Interviewer: The surface this nanobody covers is a largely helical, methionine-rich patch on the PTS sugar transporter subunit IIB from Pseudomonadota.

The target sequence is: MKKIFLCCAAGMSTSMVMNKMKQAAAAQGIAVDIIAVSMDDFERTLPNYDCCLLGPQIKYKFEEFNKKAAAVGKRVAVIDSMDYGMMRGDKILAAALALLDEPSLNK

The starting nanobody is: EVQLVESGGGLVQPGRSLTLSCAASGSLSSIDVYGWYRQAPGKQRELVAAIYGREIYYADSVKGRFTISRDNAKNSIYLQMNSLRPEDTALYYCARFDFKKDGQFYWGQGTQVTVSS

How should we read the comparisons?

Designer: Every complex is modelled, and every binding outcome is predicted from those models rather than measured. Each variant is compared with the template, the best design so far. Numbering runs sequentially along each chain, without an antibody scheme.

Interviewer: The binder's Y52, in CDR2, rests against target M82. What does Y52I do?

Designer: Predicted binding is much weaker. The variant has no reliable placement on the target, so the cause is uncertain, though isoleucine may lack the ring's reach.

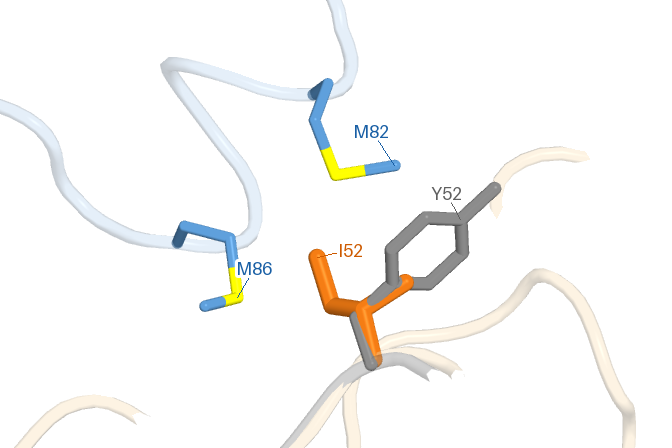
Y52I is overlaid on the earlier pose, with the old side chain gray, the new one orange, and target M82 and M86 blue. The close-ups each come from a single predicted structure, whose polar contacts are dashed; the text goes by what most predictions agree on, which may be fewer bonds.

Interviewer: In CDR3, Q104 only grazes target Q57. What about Q104L?

Designer: It is expected to reduce affinity. Again no dependable pose emerges, and so marginal a contact doesn't explain why.

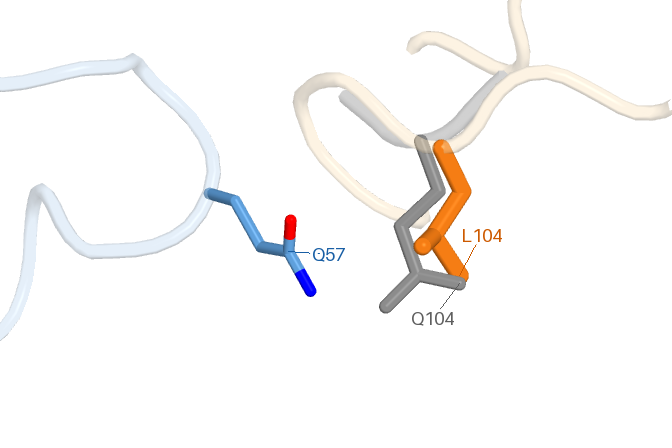
Q104L is shown beside target Q57.

Interviewer: Y57 in CDR2 hydrogen-bonds to target K20. How does Y57N fare?

Designer: This variant is expected to be a much stronger binder and becomes the template. Asparagine hydrogen-bonds to the backbone of target M86 and M87, and binder Y52 gains contact with that M86, although binder D102 loses its backbone bond to target Q57. The shorter polar side chain probably lets CDR2 settle closer.

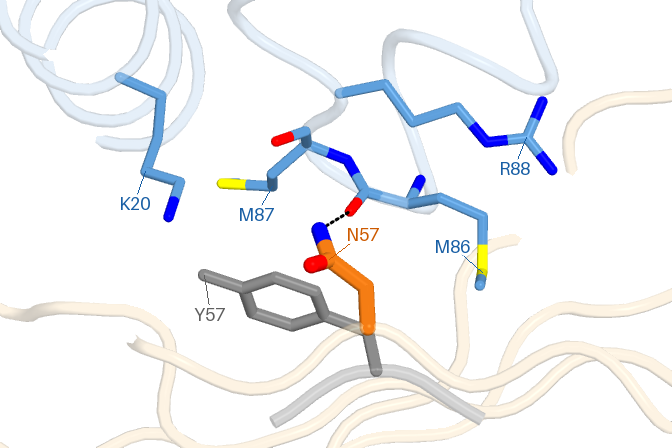
Y57N appears with target K20, M86, M87 and R88.

Interviewer: Nearby, binder A59 just brushes target K20. And A59W?

Designer: Predicted binding is weaker. Tryptophan lies against target K20 and Q23, but covering these polar residues may cost more than it returns.

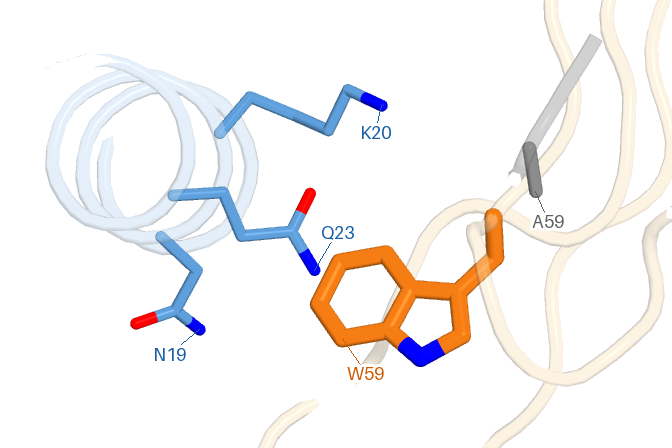
A59W is drawn with target N19, K20 and Q23.

Interviewer: G103 in CDR3 hardly reaches target P56 and Q57. What happens with G103F?

Designer: The replacement is expected to enhance affinity and joins the template. The ring meets target P56, Q57, K59 and S81, and its backbone hydrogen-bonds to that Q57. Binder F97 loses contact with target S81, but filling unused space likely outweighs this.

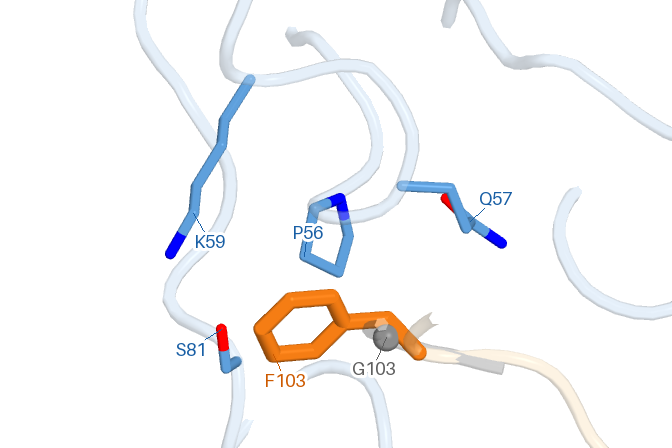
G103F is shown among target P56, Q57, K59 and S81.

Interviewer: Binder A59 still only skims target K20. What does A59W do on this template?

Designer: It is again expected to give a weaker binder. The ring contacts only target K20, and framework Q44 loses target S15. Bulk seems poorly suited to this polar spot.

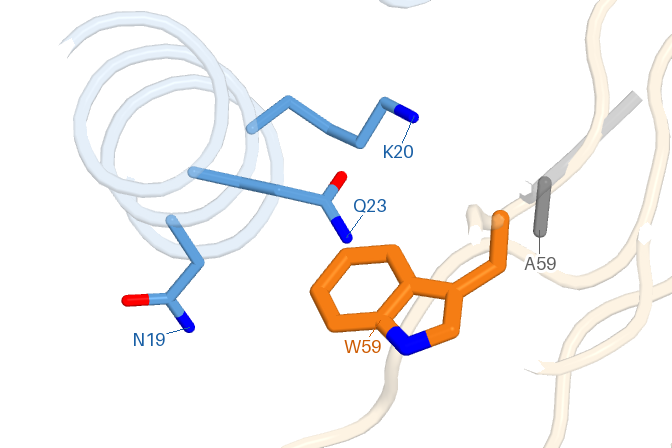
A59W appears near target N19, K20 and Q23.

Interviewer: V33 in CDR1 sits against target G85 and M86. What about V33H?

Designer: Predicted binding is weaker. Histidine keeps both contacts and hydrogen-bonds to the backbone of target G85, which may not repay burying a larger, polar ring.

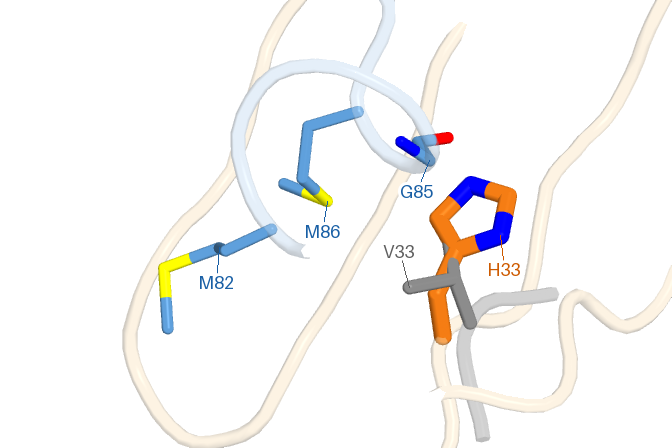
V33H is drawn with target M82, G85 and M86.

Interviewer: A50 in CDR2 touches target M86. How does A50V compare?

Designer: It is expected to reduce affinity. That contact survives, but binder Q44, R45 and F105 lose target S15, M16 and G85, respectively. The added bulk may nudge the partners apart.

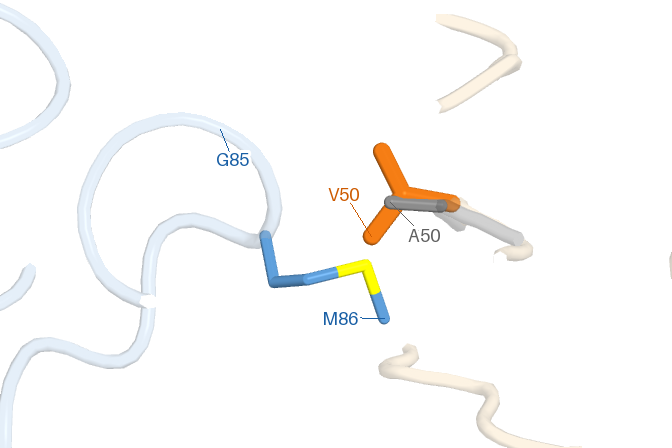
A50V is shown beside target G85 and M86.

Interviewer: F99 in CDR3 lies on target S81 and M82. And F99M?

Designer: Predicted binding is stronger, so this becomes the template. Methionine keeps both contacts, and binder E55 now reaches target M82. A flexible chain perhaps fits here better than a rigid ring.

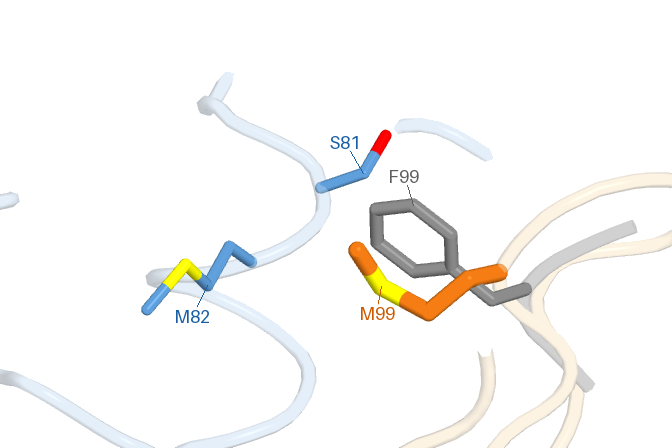
F99M appears with target S81 and M82.

Interviewer: Back at binder A50, against target M86, what does A50I do?

Designer: The variant is expected to be a much weaker binder. Isoleucine still touches target M86, and binder E55 shifts there from target M82. Binder N57 loses its bond to target M87, and binder F105 loses target G85. Together with valine, this suggests room for only a very small side chain.

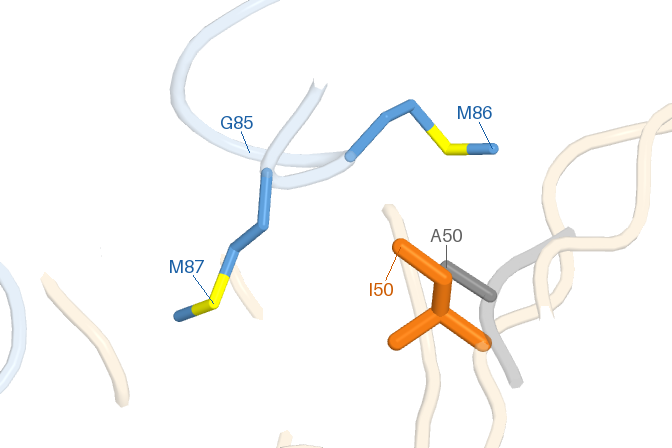
A50I is drawn with target G85, M86 and M87.

Interviewer: F97 in CDR3 leans on target Y84 and G85. What about F97W?

Designer: Predicted binding is weaker. Tryptophan keeps those contacts, reaches target P56 and hydrogen-bonds to target S81, as does the backbone of binder M99. These gains don't explain the result.

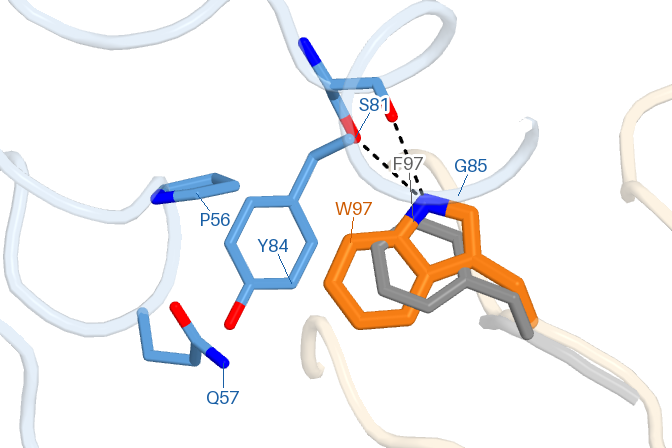
F97W is shown among target P56, S81, Y84 and G85.

Interviewer: Binder Q104 remains at the fringe of target Q57. How does Q104Y fare?

Designer: Predicted binding is about the same, so the template stays. Tyrosine settles against target Q57, apparently to little benefit.

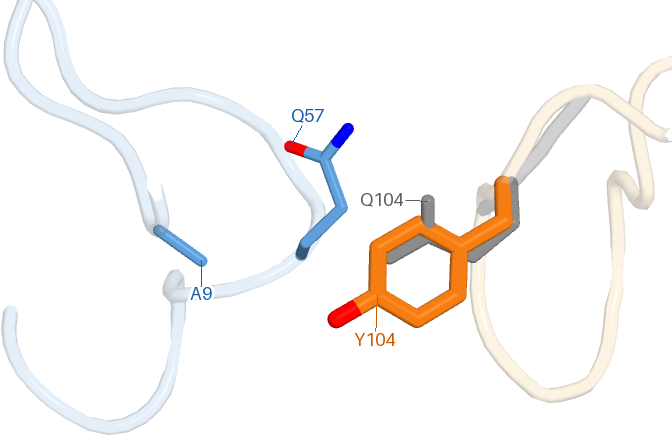
Q104Y appears near target A9 and Q57.

Interviewer: And Q104N, from that same glancing contact?

Designer: Expected affinity is essentially unchanged, and glutamine stays. Asparagine also just grazes target Q57. The position seems to tolerate side chains with a polar group, though leucine was judged on an earlier template.

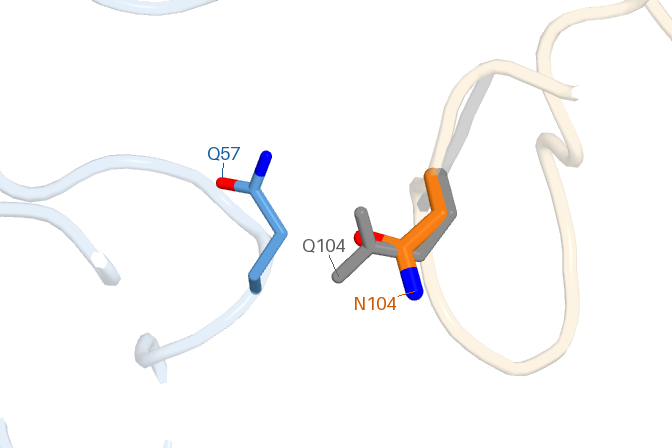
Q104N is drawn beside target Q57.

Interviewer: Binder F103 covers target P56, Q57, K59 and S81. What happens with F103R?

Designer: Predicted binding is similar, and phenylalanine is retained. Arginine lies on target P56 and hydrogen-bonds to target S81, perhaps offsetting the lost packing.

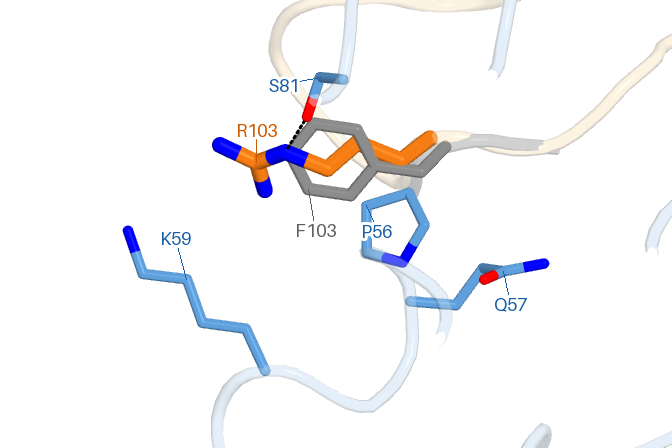
F103R is shown with target P56, Q57, K59 and S81.

Interviewer: F105 in CDR3 nestles among target S13, Y84, G85 and M87. What about F105V?

Designer: The replacement is expected to reduce affinity sharply. Valine keeps only a faint contact with target S13, and binder Q44 loses target S15. Removing the ring probably leaves a cavity.

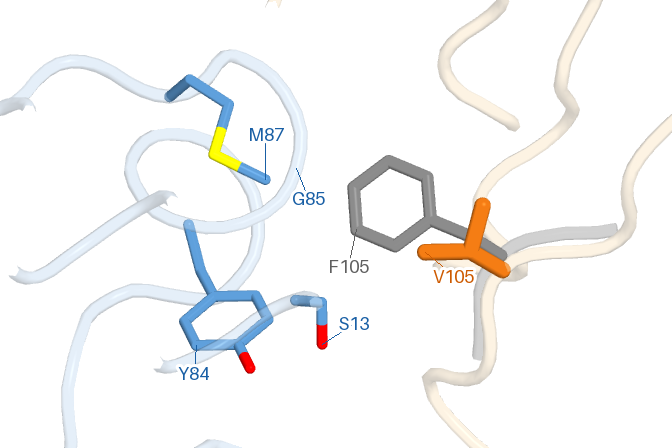
F105V appears among target S13, Y84, G85 and M87.

Interviewer: E55 in CDR2 touches target M82 and forms a salt bridge with target R88. And E55W?

Designer: It is expected to bind about equally well and isn't carried forward. Tryptophan contacts target M82 without the salt bridge, so either the bridge adds little or the ring compensates.

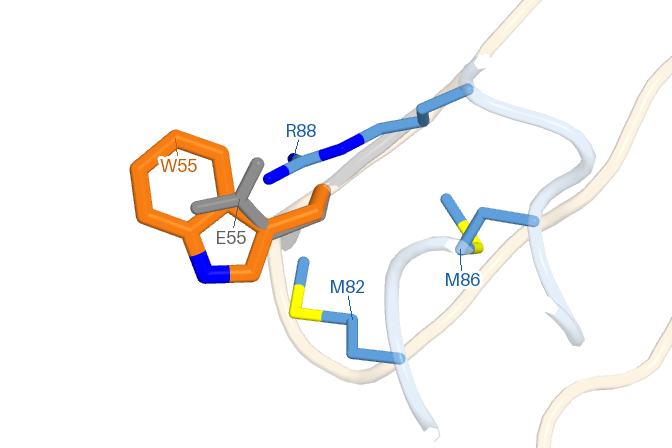
E55W is drawn with target M82, M86 and R88.

Interviewer: K101 in CDR3 has no lasting contact with the target. What does K101H do?

Designer: Predicted binding holds steady, and lysine stays. Histidine doesn't engage the target either, which is probably why.

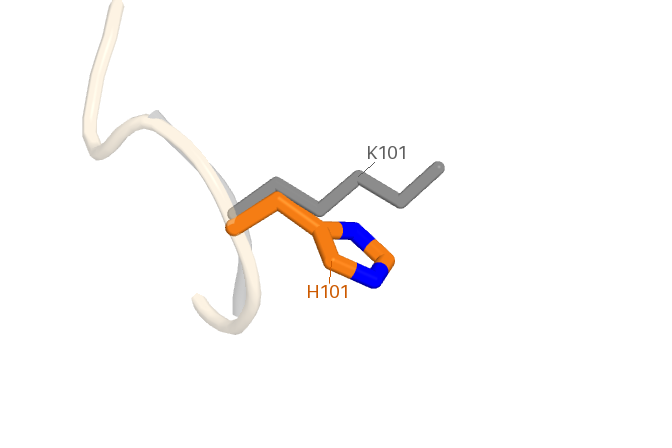
K101H is shown with no target residue near enough to draw.

Interviewer: Returning to binder F103, over target P56, Q57, K59 and S81, how does F103Y compare?

Designer: Expected affinity is comparable, leaving the template as it is. Tyrosine preserves those contacts and adds a hydrogen bond to target K59, which may merely replace bonds to water.

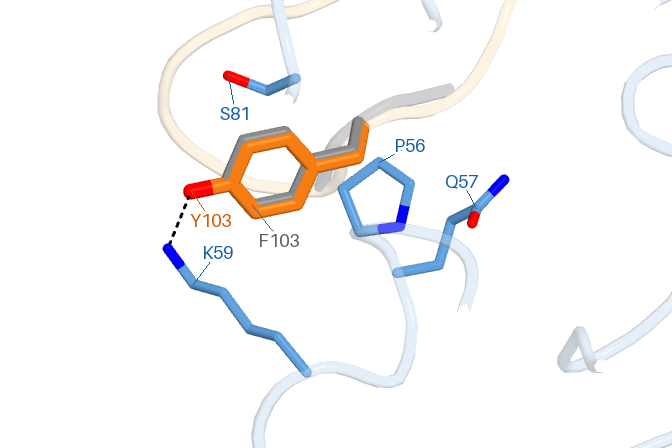
F103Y appears with target P56, Q57, K59 and S81.

Interviewer: Binder V33 still rests on target G85 and M86. What about V33M?

Designer: This variant is expected to be a weaker binder. Methionine additionally reaches target M82, binder Y37 bonds to the backbone of target G85, and binder N57 presses against target M86. However, binder Y52 loses target M86, and binder N57 loses its bond to target M87. As with histidine, the side chain may be too large for the site.

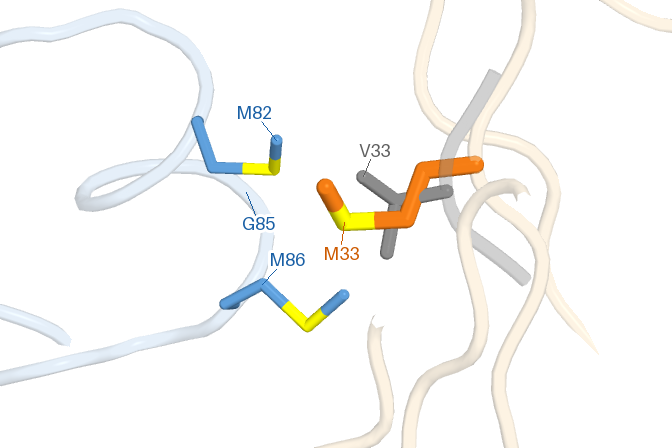
V33M is drawn with target M82, G85 and M86.

Interviewer: Which design comes out best overall?

Designer: The one carrying Y57N, G103F and F99M. Its modelled interface is confident, and its predicted binding is much stronger than the starting nanobody's.

Its sequence is: EVQLVESGGGLVQPGRSLTLSCAASGSLSSIDVYGWYRQAPGKQRELVAAIYGREINYADSVKGRFTISRDNAKNSIYLQMNSLRPEDTALYYCARFDMKKDFQFYWGQGTQVTVSS

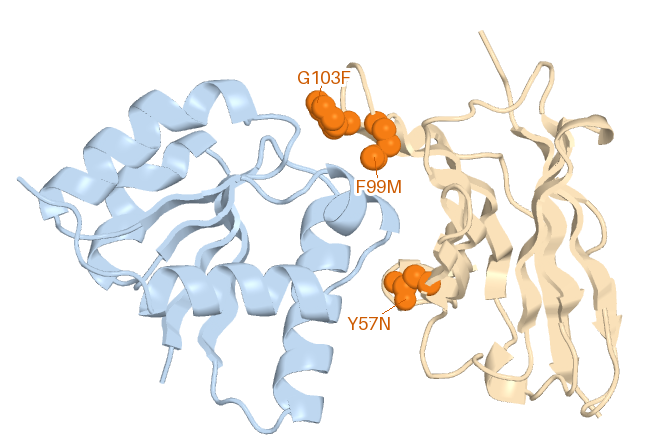
The whole final complex shows the target in pale blue and the binder in pale orange, with side chains that differ from the start as orange spheres.

Interviewer: What does this target want from a binder?

Designer: The predictions favor close, mostly nonpolar coverage of the target from S81 to M87. On the binder, that means aromatic rings at 52 and 105, phenylalanine rather than tryptophan at 97, and flexible methionine at 99, with a short asparagine at 57 bonding to the target's backbone. Position 103 benefits from a large side chain reaching target P56 and S81, whether phenylalanine, tyrosine or arginine. Framework Y37, Q44, R45, L47 and W107 complete the modelled interface, though no variant tests them.

The predictions argue against enlarging binder A50, V33 or A59, putting branched aliphatic residues in place of the rings at 52 and 105, or using leucine at 104. Positions 55 and 101 look more forgiving. Extra contacts alone are a poor guide, since several variants gain them while predicted binding stays level or weakens.